# Tuning a minibinder against an HK97 gp10 family phage protein

The target is an HK97 gp10 family phage protein from Sphingomonadaceae, and the sequence used here may be just one domain of it. Its binding site is a largely hydrophobic surface formed by helices, a strand and nearby loops, with several arginines around it. The binder is a 63-residue, three-helix minibinder.

Target sequence: MARIRGAKEHAARLRRLTSPEAANVLTQALFTVGQNVQTDAQTSITTGAVSGNSHKPSAPGTPPNNDSGTLANNIETIIAGPLHVQVTSNAPYAAIQEFGGTINHPGGTAYFIGDGGLAVFVPDSSILSTYLPRTKPHTITLPERPYMRPAVAKNRKPGIELVRKAVNKLLSGTK

Starting binder: QEERDRQAGQDDLMRAVALVIGFTDAEATREVREANREASRAGDPLARFLAFVRRLRRYLEAQ

Folding the sequences together gives this model.
Amino acid sequence: MARIRGAKEHAARLRRLTSPEAANVLTQALFTVGQNVQTDAQTSITTGAVSGNSHKPSAPGTPPNNDSGTLANNIETIIAGPLHVQVTSNAPYAAIQEFGGTINHPGGTAYFIGDGGLAVFVPDSSILSTYLPRTKPHTITLPERPYMRPAVAKNRKPGIELVRKAVNKLLSGTK
Amino acid sequence: QEERDRQAGQDDLMRAVALVIGFTDAEATREVREANREASRAGDPLARFLAFVRRLRRYLEAQ
């Protein structure tokens, strides 16, 4: 593009981006962006924005509700190599929370019908469970509860600015 | 999905370089897309970045 003023001067300055020191600076800028994404994802989980503002008991034949502390505690930002930063969510149910999905439940949960006609579920550890009817196999469809995608989206523009500042500092000759 | 998020961060870095040297937002986005189309997806992130910088330097030196 012939419209870029000082093109040959810019070409000479771009050489500054090829050093190991520059790679370290840029990797650290990317790491900061990743940490901001991690923080926002963890905050949305722990404030209930992802799972709502209420704790609901598990529906009949569904797995127990996930512990939001476990989900948040397994989000981490790592440096996998030069210019290579990852934000990971390593909890076993991370994908089903983010994207939703269908779970096939085998049934077999003991229950009785209480006052008001509501089902009351009884754990297998209770002696009462041996006397009670059990649920049939069924499917559970879970809605998506995204926590990572919104954090990434929120941090896109601030992340570009962090990286742009780091690039600009390197090109200005400041060590 | 996590790999896609990583790749987006690397694209933003390359885009930032183009923006700092005077490309418009649209031009920077286009140049990153063109570089990614031509590059192997299996490429190492540092090697991809250095190749992008060399591409921009060659263009600028030809002015």
């Amino acid at each position: 593009m012939a419209r870029i003023r000082g093109a040959k001067e810019h070409a000479a300055r771009l050489r500054r981006l090829t050093s190991p020191e520059a790679a370290n600076v840029l990797t650290q800028a990317l790491f900061t962006v990743g940490q901001n994404v991690q923080t926002d994802a963890q905050t949305s989980i722990t404030t209930g924005a992802v799972s709502g503002n209420s704790h609901k008991p598990s529906a009949p034949g569904t797995p127990p509700n996930n512990d939001s502390g476990t989900l948040a505690n397994n989000i981490e930002t790592i440096i996998a190599g030069p210019l290579h930063v990852q934000v990971t969510s390593n909890a076993p149910y991370a994908a089903i929370q983010e994207f939703g999905g269908t779970i096939n439940h085998p049934g077999g949960t003991a229950y009785f019908i209480g006052d008001g006609g509501l089902a009351v579920f009884v754990p297998d550890s209770s002696i009462l469970s041996t006397y009670l009817p059990r649920t049939k196999p069924h499917t559970i469809t879970l809605p998506e509860r995204p926590y990572m995608r919104p954090a990434v989206a929120k941090n896109r523009k601030p992340g570009i600015e962090l990286v742009r500042k780091a690039v600009n500092k390197l090109l200005s000759g400041t060590k | 999905q996590e790999e896609r998020d990583r790749q987006a961060g690397q694209d933003d870095l390359m885009r930032a370089v183009a923006l700092v040297i005077g490309f418009t937002d649209a031009e920077a986005t286009r140049e990153v897309r063109e570089a990614n189309r031509e590059a192997s997806r299996a490429g190492d992130p540092l090697a991809r970045f250095l190749a992008f910088v060399r591409r921009l330097r060659r263009y600028l030196e030809a002015q």

All structures and outcomes here are model predictions, not laboratory measurements. Each trial alters the running best, initially the starting binder, and is compared with it. Substitutions always refer to the binder.

## Trial 1: p.Leu13Ile/p.Ile21Lys

Both positions lie in binder helix 1. Leu13 packs against target Leu26, Leu83 and Val163, and Ile21 against target His10 and Leu14.

The variant is far less likely to bind, by the model, and is dropped. It has no reliable pose from which to read contacts. Placing charged lysine on a hydrophobic patch may be costly, but the changed branching at position 13 could also matter.

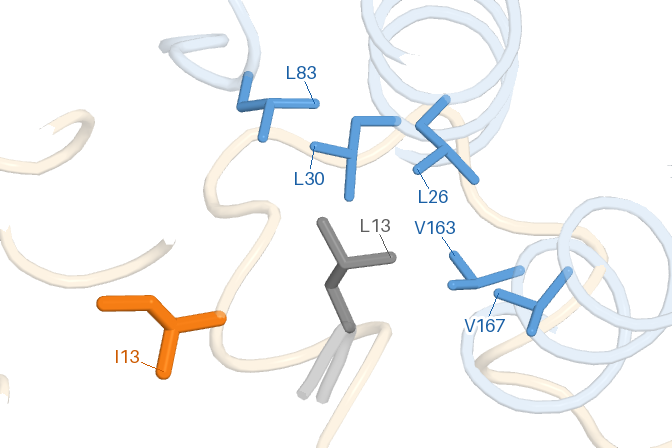
p.Leu13Ile, overlaid on the earlier design's pose near target Leu26, Leu83 and Val163, with the old side chain gray, the new one orange and target residues blue. Dashes in these pictures mark polar contacts in a single prediction; the discussion ignores those that don't recur across predictions.

## Trial 2: p.Leu13Val

Leu13 now changes alone, putting a shorter side chain among target Leu26, Leu83 and Val163.

Predicted binding is about the same, so leucine stays. Valine keeps Leu26 and Val163 and trades Leu83 for target Leu30. Since valine branches like isoleucine, this casts suspicion on the lysine in trial 1, without proving it responsible.

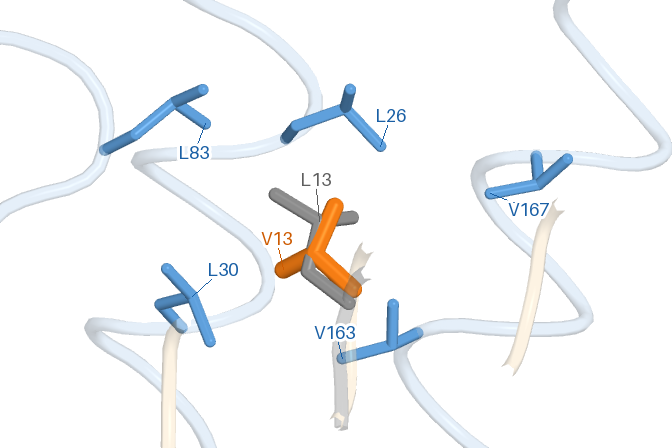
p.Leu13Val among target Leu26, Leu30, Leu83 and Val163.

## Trial 3: p.Arg6Asn/p.Ile21Thr/p.Arg57Glu

In helix 1, Arg6 packs against and hydrogen-bonds to target His84, while Ile21 touches target His10 and Leu14. Arg57, in helix 3, hydrogen-bonds to the backbone of target Ala11 and lies against Leu14 and the like-charged Arg15.

Predicted binding is weaker, and the set is discarded. Glu57 forms a salt bridge with Arg15 but loses the backbone bond and Leu14. Asn6 keeps only the hydrogen bond, and Thr21 only Leu14. Together these losses seem to outweigh the improved charge pairing.

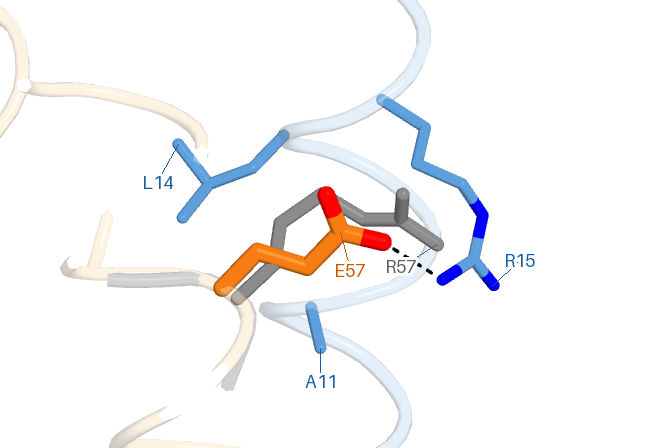
p.Arg57Glu beside target Ala11, Leu14 and Arg15.

## Trial 4: p.Leu13Tyr/p.Gln63Ala

Leu13 sits in the pocket of target Leu26, Leu83 and Val163. Gln63, the binder's last residue, rests on target Ala7.

The model finds this pair far less likely to bind and offers no dependable pose, so neither is kept. Tyrosine may be too bulky for a pocket that accepts leucine or valine, although the Gln63 change is not tested separately.

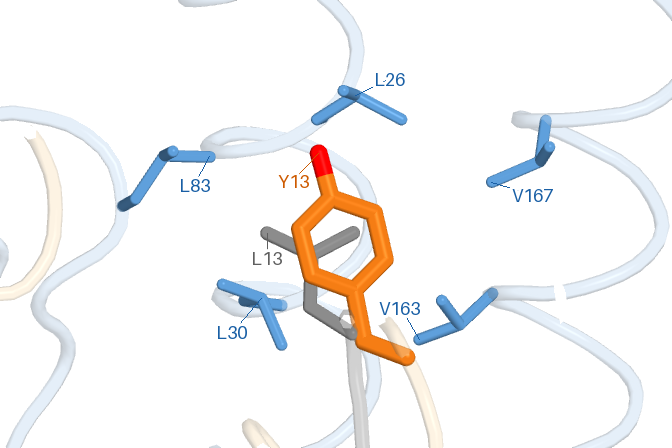
p.Leu13Tyr with target Leu26, Leu30, Leu83 and Val163.

## Trial 5: p.Arg6Lys/p.Ala16Asp/p.Leu46Tyr

Arg6 engages target His84, and Ala16, also in helix 1, touches target Val163 and Arg164. Leu46, in helix 3, covers target Pro82 and Leu83.

The result is weaker predicted binding, and the starting binder stands. Lys6 loses the hydrogen bond and only grazes the strand. Asp16 pairs with Arg164 but leaves Val163, while Tyr46 adds target Ala23. Again a new salt bridge fails to rescue a combination, though no single substitution can be blamed.

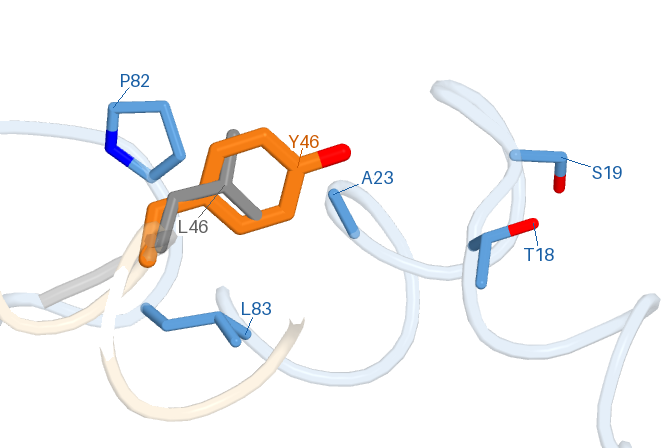
p.Leu46Tyr near target Ala23, Pro82 and Leu83.

## Trial 6: p.Glu2Thr

Glu2, at the start of helix 1, just brushes target Thr88 and Ser89.

Predicted binding is essentially unchanged, and glutamate remains. Threonine makes similarly faint contact with target Gln86, suggesting that this position contributes little.

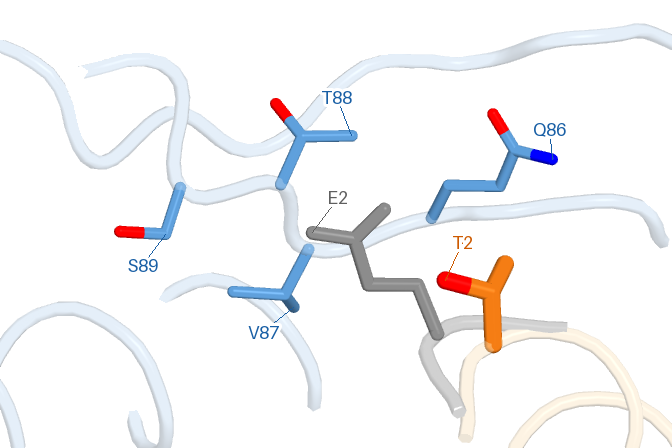
p.Glu2Thr near target Gln86, Thr88 and Ser89.

## Trial 7: p.Phe23Asp

Phe23, in the loop after helix 1, packs against target Met1 and Ile4.

This variant is less likely to bind, by the model, and is set aside. Aspartate still touches Ile4 but loses Met1. A small, charged group probably covers these nonpolar side chains less well than a phenyl ring.

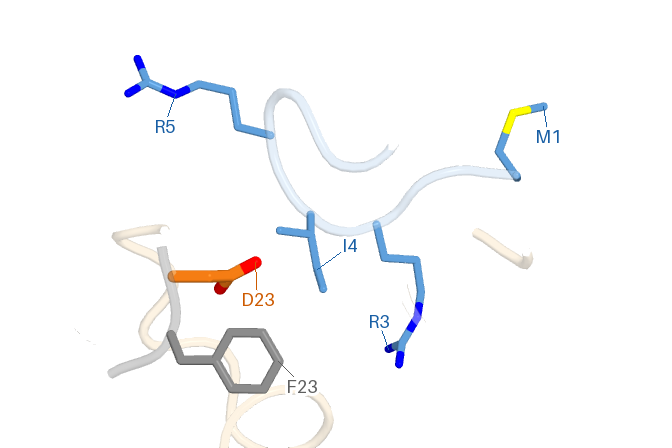
p.Phe23Asp beside target Met1, Arg3 and Ile4.

## Trial 8: p.Val20Ser/p.Ile21Val

Near the end of helix 1, Val20 lies against target Val167, Asn168 and Leu171, and Ile21 against target His10 and Leu14.

Predicted binding is stronger, making this the running best. Ser20 exchanges its packing for a hydrogen bond to Asn168, while Val21 retains both partners and stays nonpolar, unlike the earlier lysine and threonine. Either change could explain the gain. Nearby, binder Ala16 loses touch with target Val163.

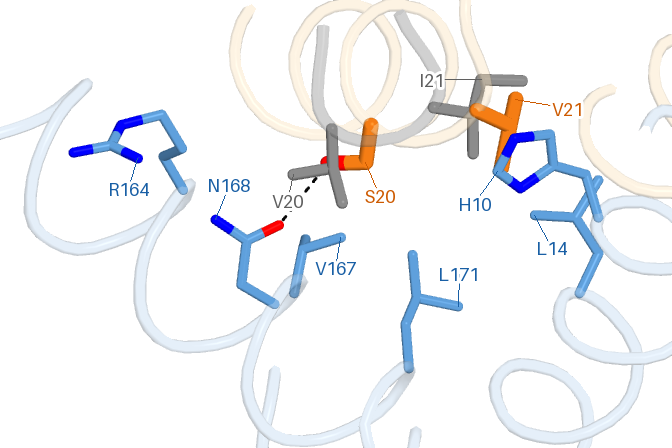
p.Val20Ser/p.Ile21Val with target His10, Leu14, Val167, Asn168 and Leu171.

## Trial 9: p.Leu50His

Leu50, in helix 3, leans on target Thr18.

The swap leaves predicted binding about level and is not adopted. Histidine touches the same threonine, whose partly polar surface apparently suits either residue.

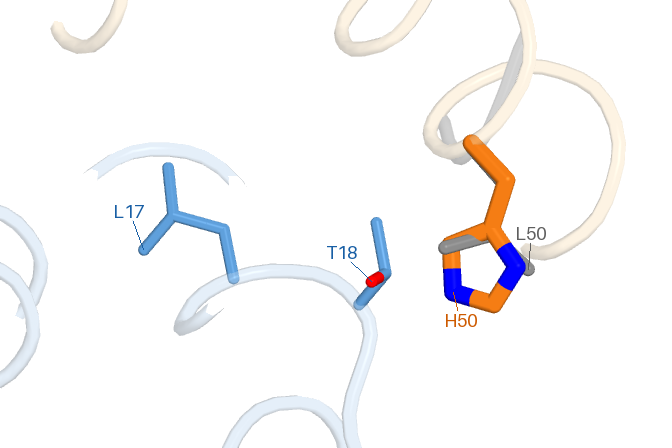
p.Leu50His next to target Leu17 and Thr18.

## Trial 10: p.Arg57Trp

Arg57 bonds to the backbone of target Ala11 and packs against Leu14 and Arg15.

With tryptophan, predicted binding is weaker, so arginine stays. The ring touches only Ala11, without the hydrogen bond. Both Trp57 and the earlier Glu57 lose that bond and Leu14, suggesting that arginine's reach and hydrogen bonding outweigh any repulsion from Arg15.

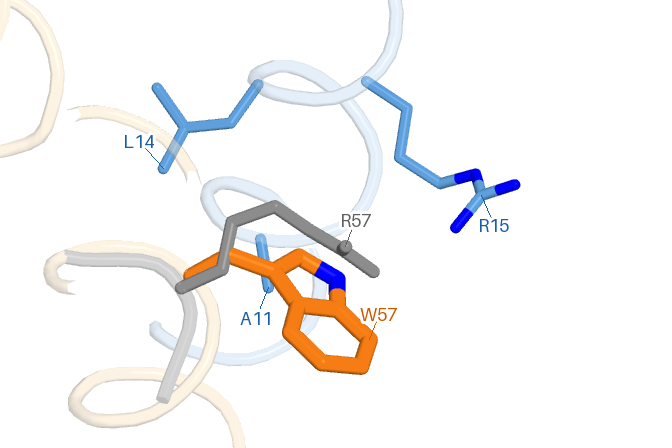
p.Arg57Trp facing target Ala11, Leu14 and Arg15.

## Trial 11: p.Phe49Leu/p.Glu61Asp

In helix 3, Phe49 nestles among target Leu17, Leu26 and Leu83, and Glu61 touches target Ala11.

By the model, the pair is far less likely to bind, and it is rejected. No trustworthy pose emerges. Leucine may underfill the space that the ring occupied, but aspartate, which favors helices less than glutamate, could contribute.

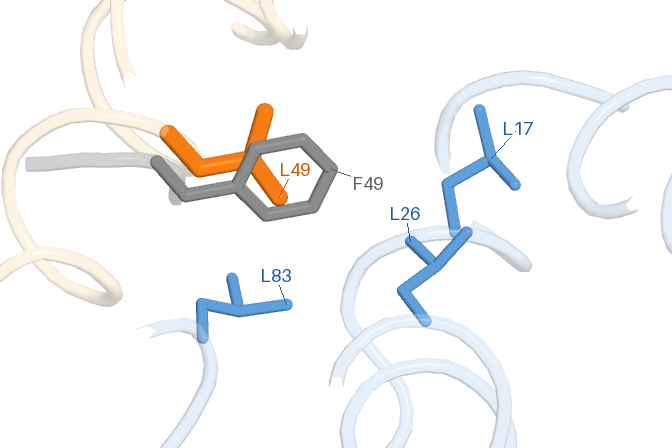
p.Phe49Leu among target Leu17, Leu26 and Leu83.

## Trial 12: p.Ala51Val

Ala51, in helix 3, has no consistent contact with the target.

Predicted binding becomes stronger, and Val51 joins the running best. Valine makes no lasting contact either. Binder Val53 picks up target Thr18, but it also did so in trial 9 without benefit, so the contacts do not explain this gain.

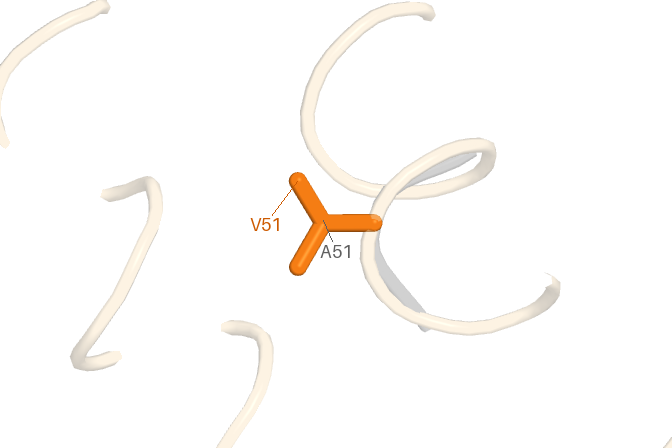
p.Ala51Val, with no target residue close enough to draw.

## Trial 13: p.Ala16Val

In the running best, Ala16 touches only target Arg164.

Predicted binding holds roughly steady, and the substitution is not retained here. Valine adds target Val163 and Val167, a sensible nonpolar match, yet the extra packing alone brings no clear advantage.

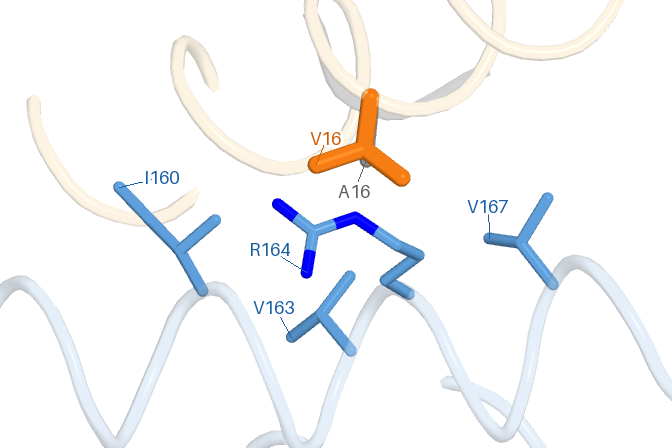
p.Ala16Val against target Val163, Arg164 and Val167.

## Trial 14: p.Tyr59Arg

Tyr59, late in helix 3, now rests on target Ile4.

There is little change in predicted binding, and the running best stands. Arg59 has no stable target contact, but binder Gln63 now packs against Ile4 and hydrogen-bonds to its backbone, perhaps compensating.

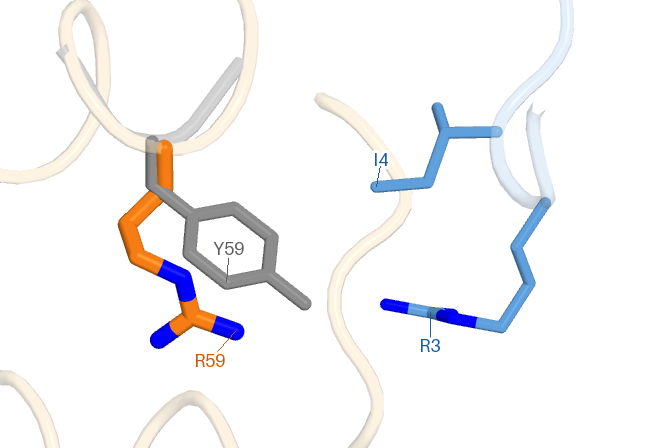
p.Tyr59Arg near target Arg3 and Ile4.

## Trial 15: p.Ala16Val/p.Ala39Val/p.Tyr59Arg

Ala16 touches target Arg164 and Tyr59 touches target Ile4. Ala39, in a binder loop, makes no sustained target contact.

Together, the substitutions give stronger predicted binding, and all three are carried forward. Val16 again reaches Val163 and Val167, while Val39 and Arg59 lack steady contacts. Binder Gln63 engages target Ala2 and Ile4, and Ser20 loses its bond to target Asn168. Val16 and Arg59 were each neutral alone, so the gain may come from Val39 or from the combination.

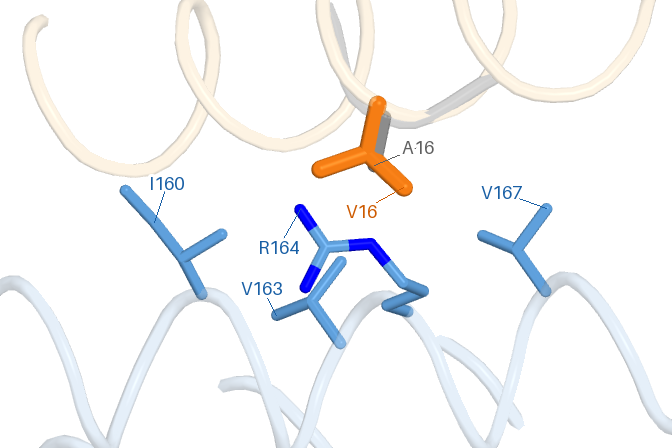
p.Ala16Val alongside target Ile160, Val163, Arg164 and Val167.

## Trial 16: p.Arg6Leu/p.Asp12Ser/p.Phe23Tyr

Arg6 now simply packs against target His84, and Phe23 against target Ile4. Asp12, in helix 1, forms a salt bridge with target Arg156 and touches Ile160.

Predicted binding comes out weaker, and the changes are left behind. Leu6 and Tyr23 keep their partners, but Ser12 loses the salt bridge and hardly reaches Ile160. Binder Glu27 also loses its salt bridge with target Arg3. These lost charge pairs are a plausible cause, though not an isolated one.

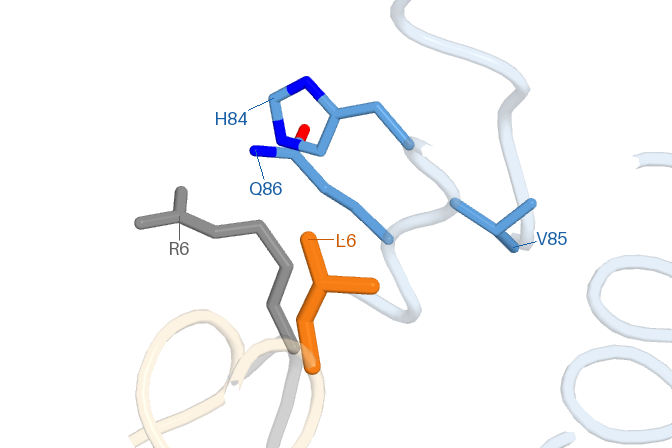
p.Arg6Leu beside target His84, Val85 and Gln86.

## The best design

The overall best comes from trial 15 and carries p.Ala16Val/p.Val20Ser/p.Ile21Val/p.Ala39Val/p.Ala51Val/p.Tyr59Arg. Its predicted binding is far stronger than the starting binder's, and its interface is modelled with confidence.

Final binder: QEERDRQAGQDDLMRVVALSVGFTDAEATREVREANREVSRAGDPLARFLVFVRRLRRRLEAQ

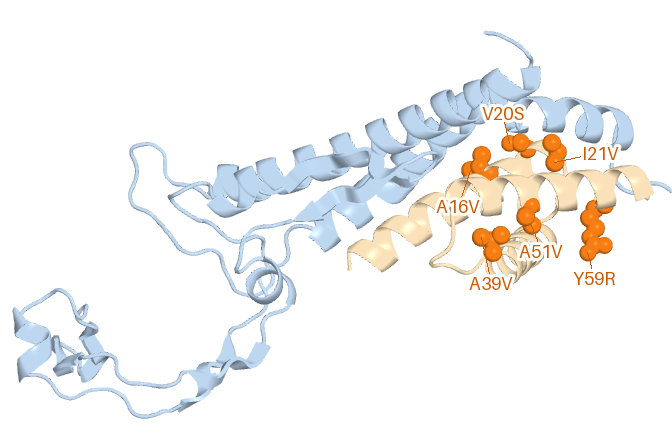
The final complex, with the target pale blue, the binder pale orange and side chains that differ from the start as orange spheres.

## What this target wants from a binder

The predictions favor a hydrophobic center built from binder helices 1 and 3. Leucine or valine at 13 and phenylalanine at 49 face the pocket around target Leu26 and Leu83. Valines at 16 and 17 meet target Val167, and a compact nonpolar residue at 21 covers target His10 and Leu14. Binder Val53 and Leu60 extend this surface, although neither was varied.

Around that center, the favored design keeps Phe23 on target Ile4, Arg6 on target His84 and Arg57 bonded to the backbone of target Ala11. The binder's acidic Asp12 and Glu27 pair with target Arg156 and Arg3. Positions 2, 50 and 59 tolerate the changes tried, serine suits 20 when paired with Val21, and Val51 helps without steady target contact.

The predictions argue directly against aspartate at 23 and tryptophan at 57. Less certainly, because they were tried only in combinations, they discourage a bulky ring at 13, polar or charged residues at 21, a smaller side chain at 49, and giving up existing packing or hydrogen bonds for a new salt bridge.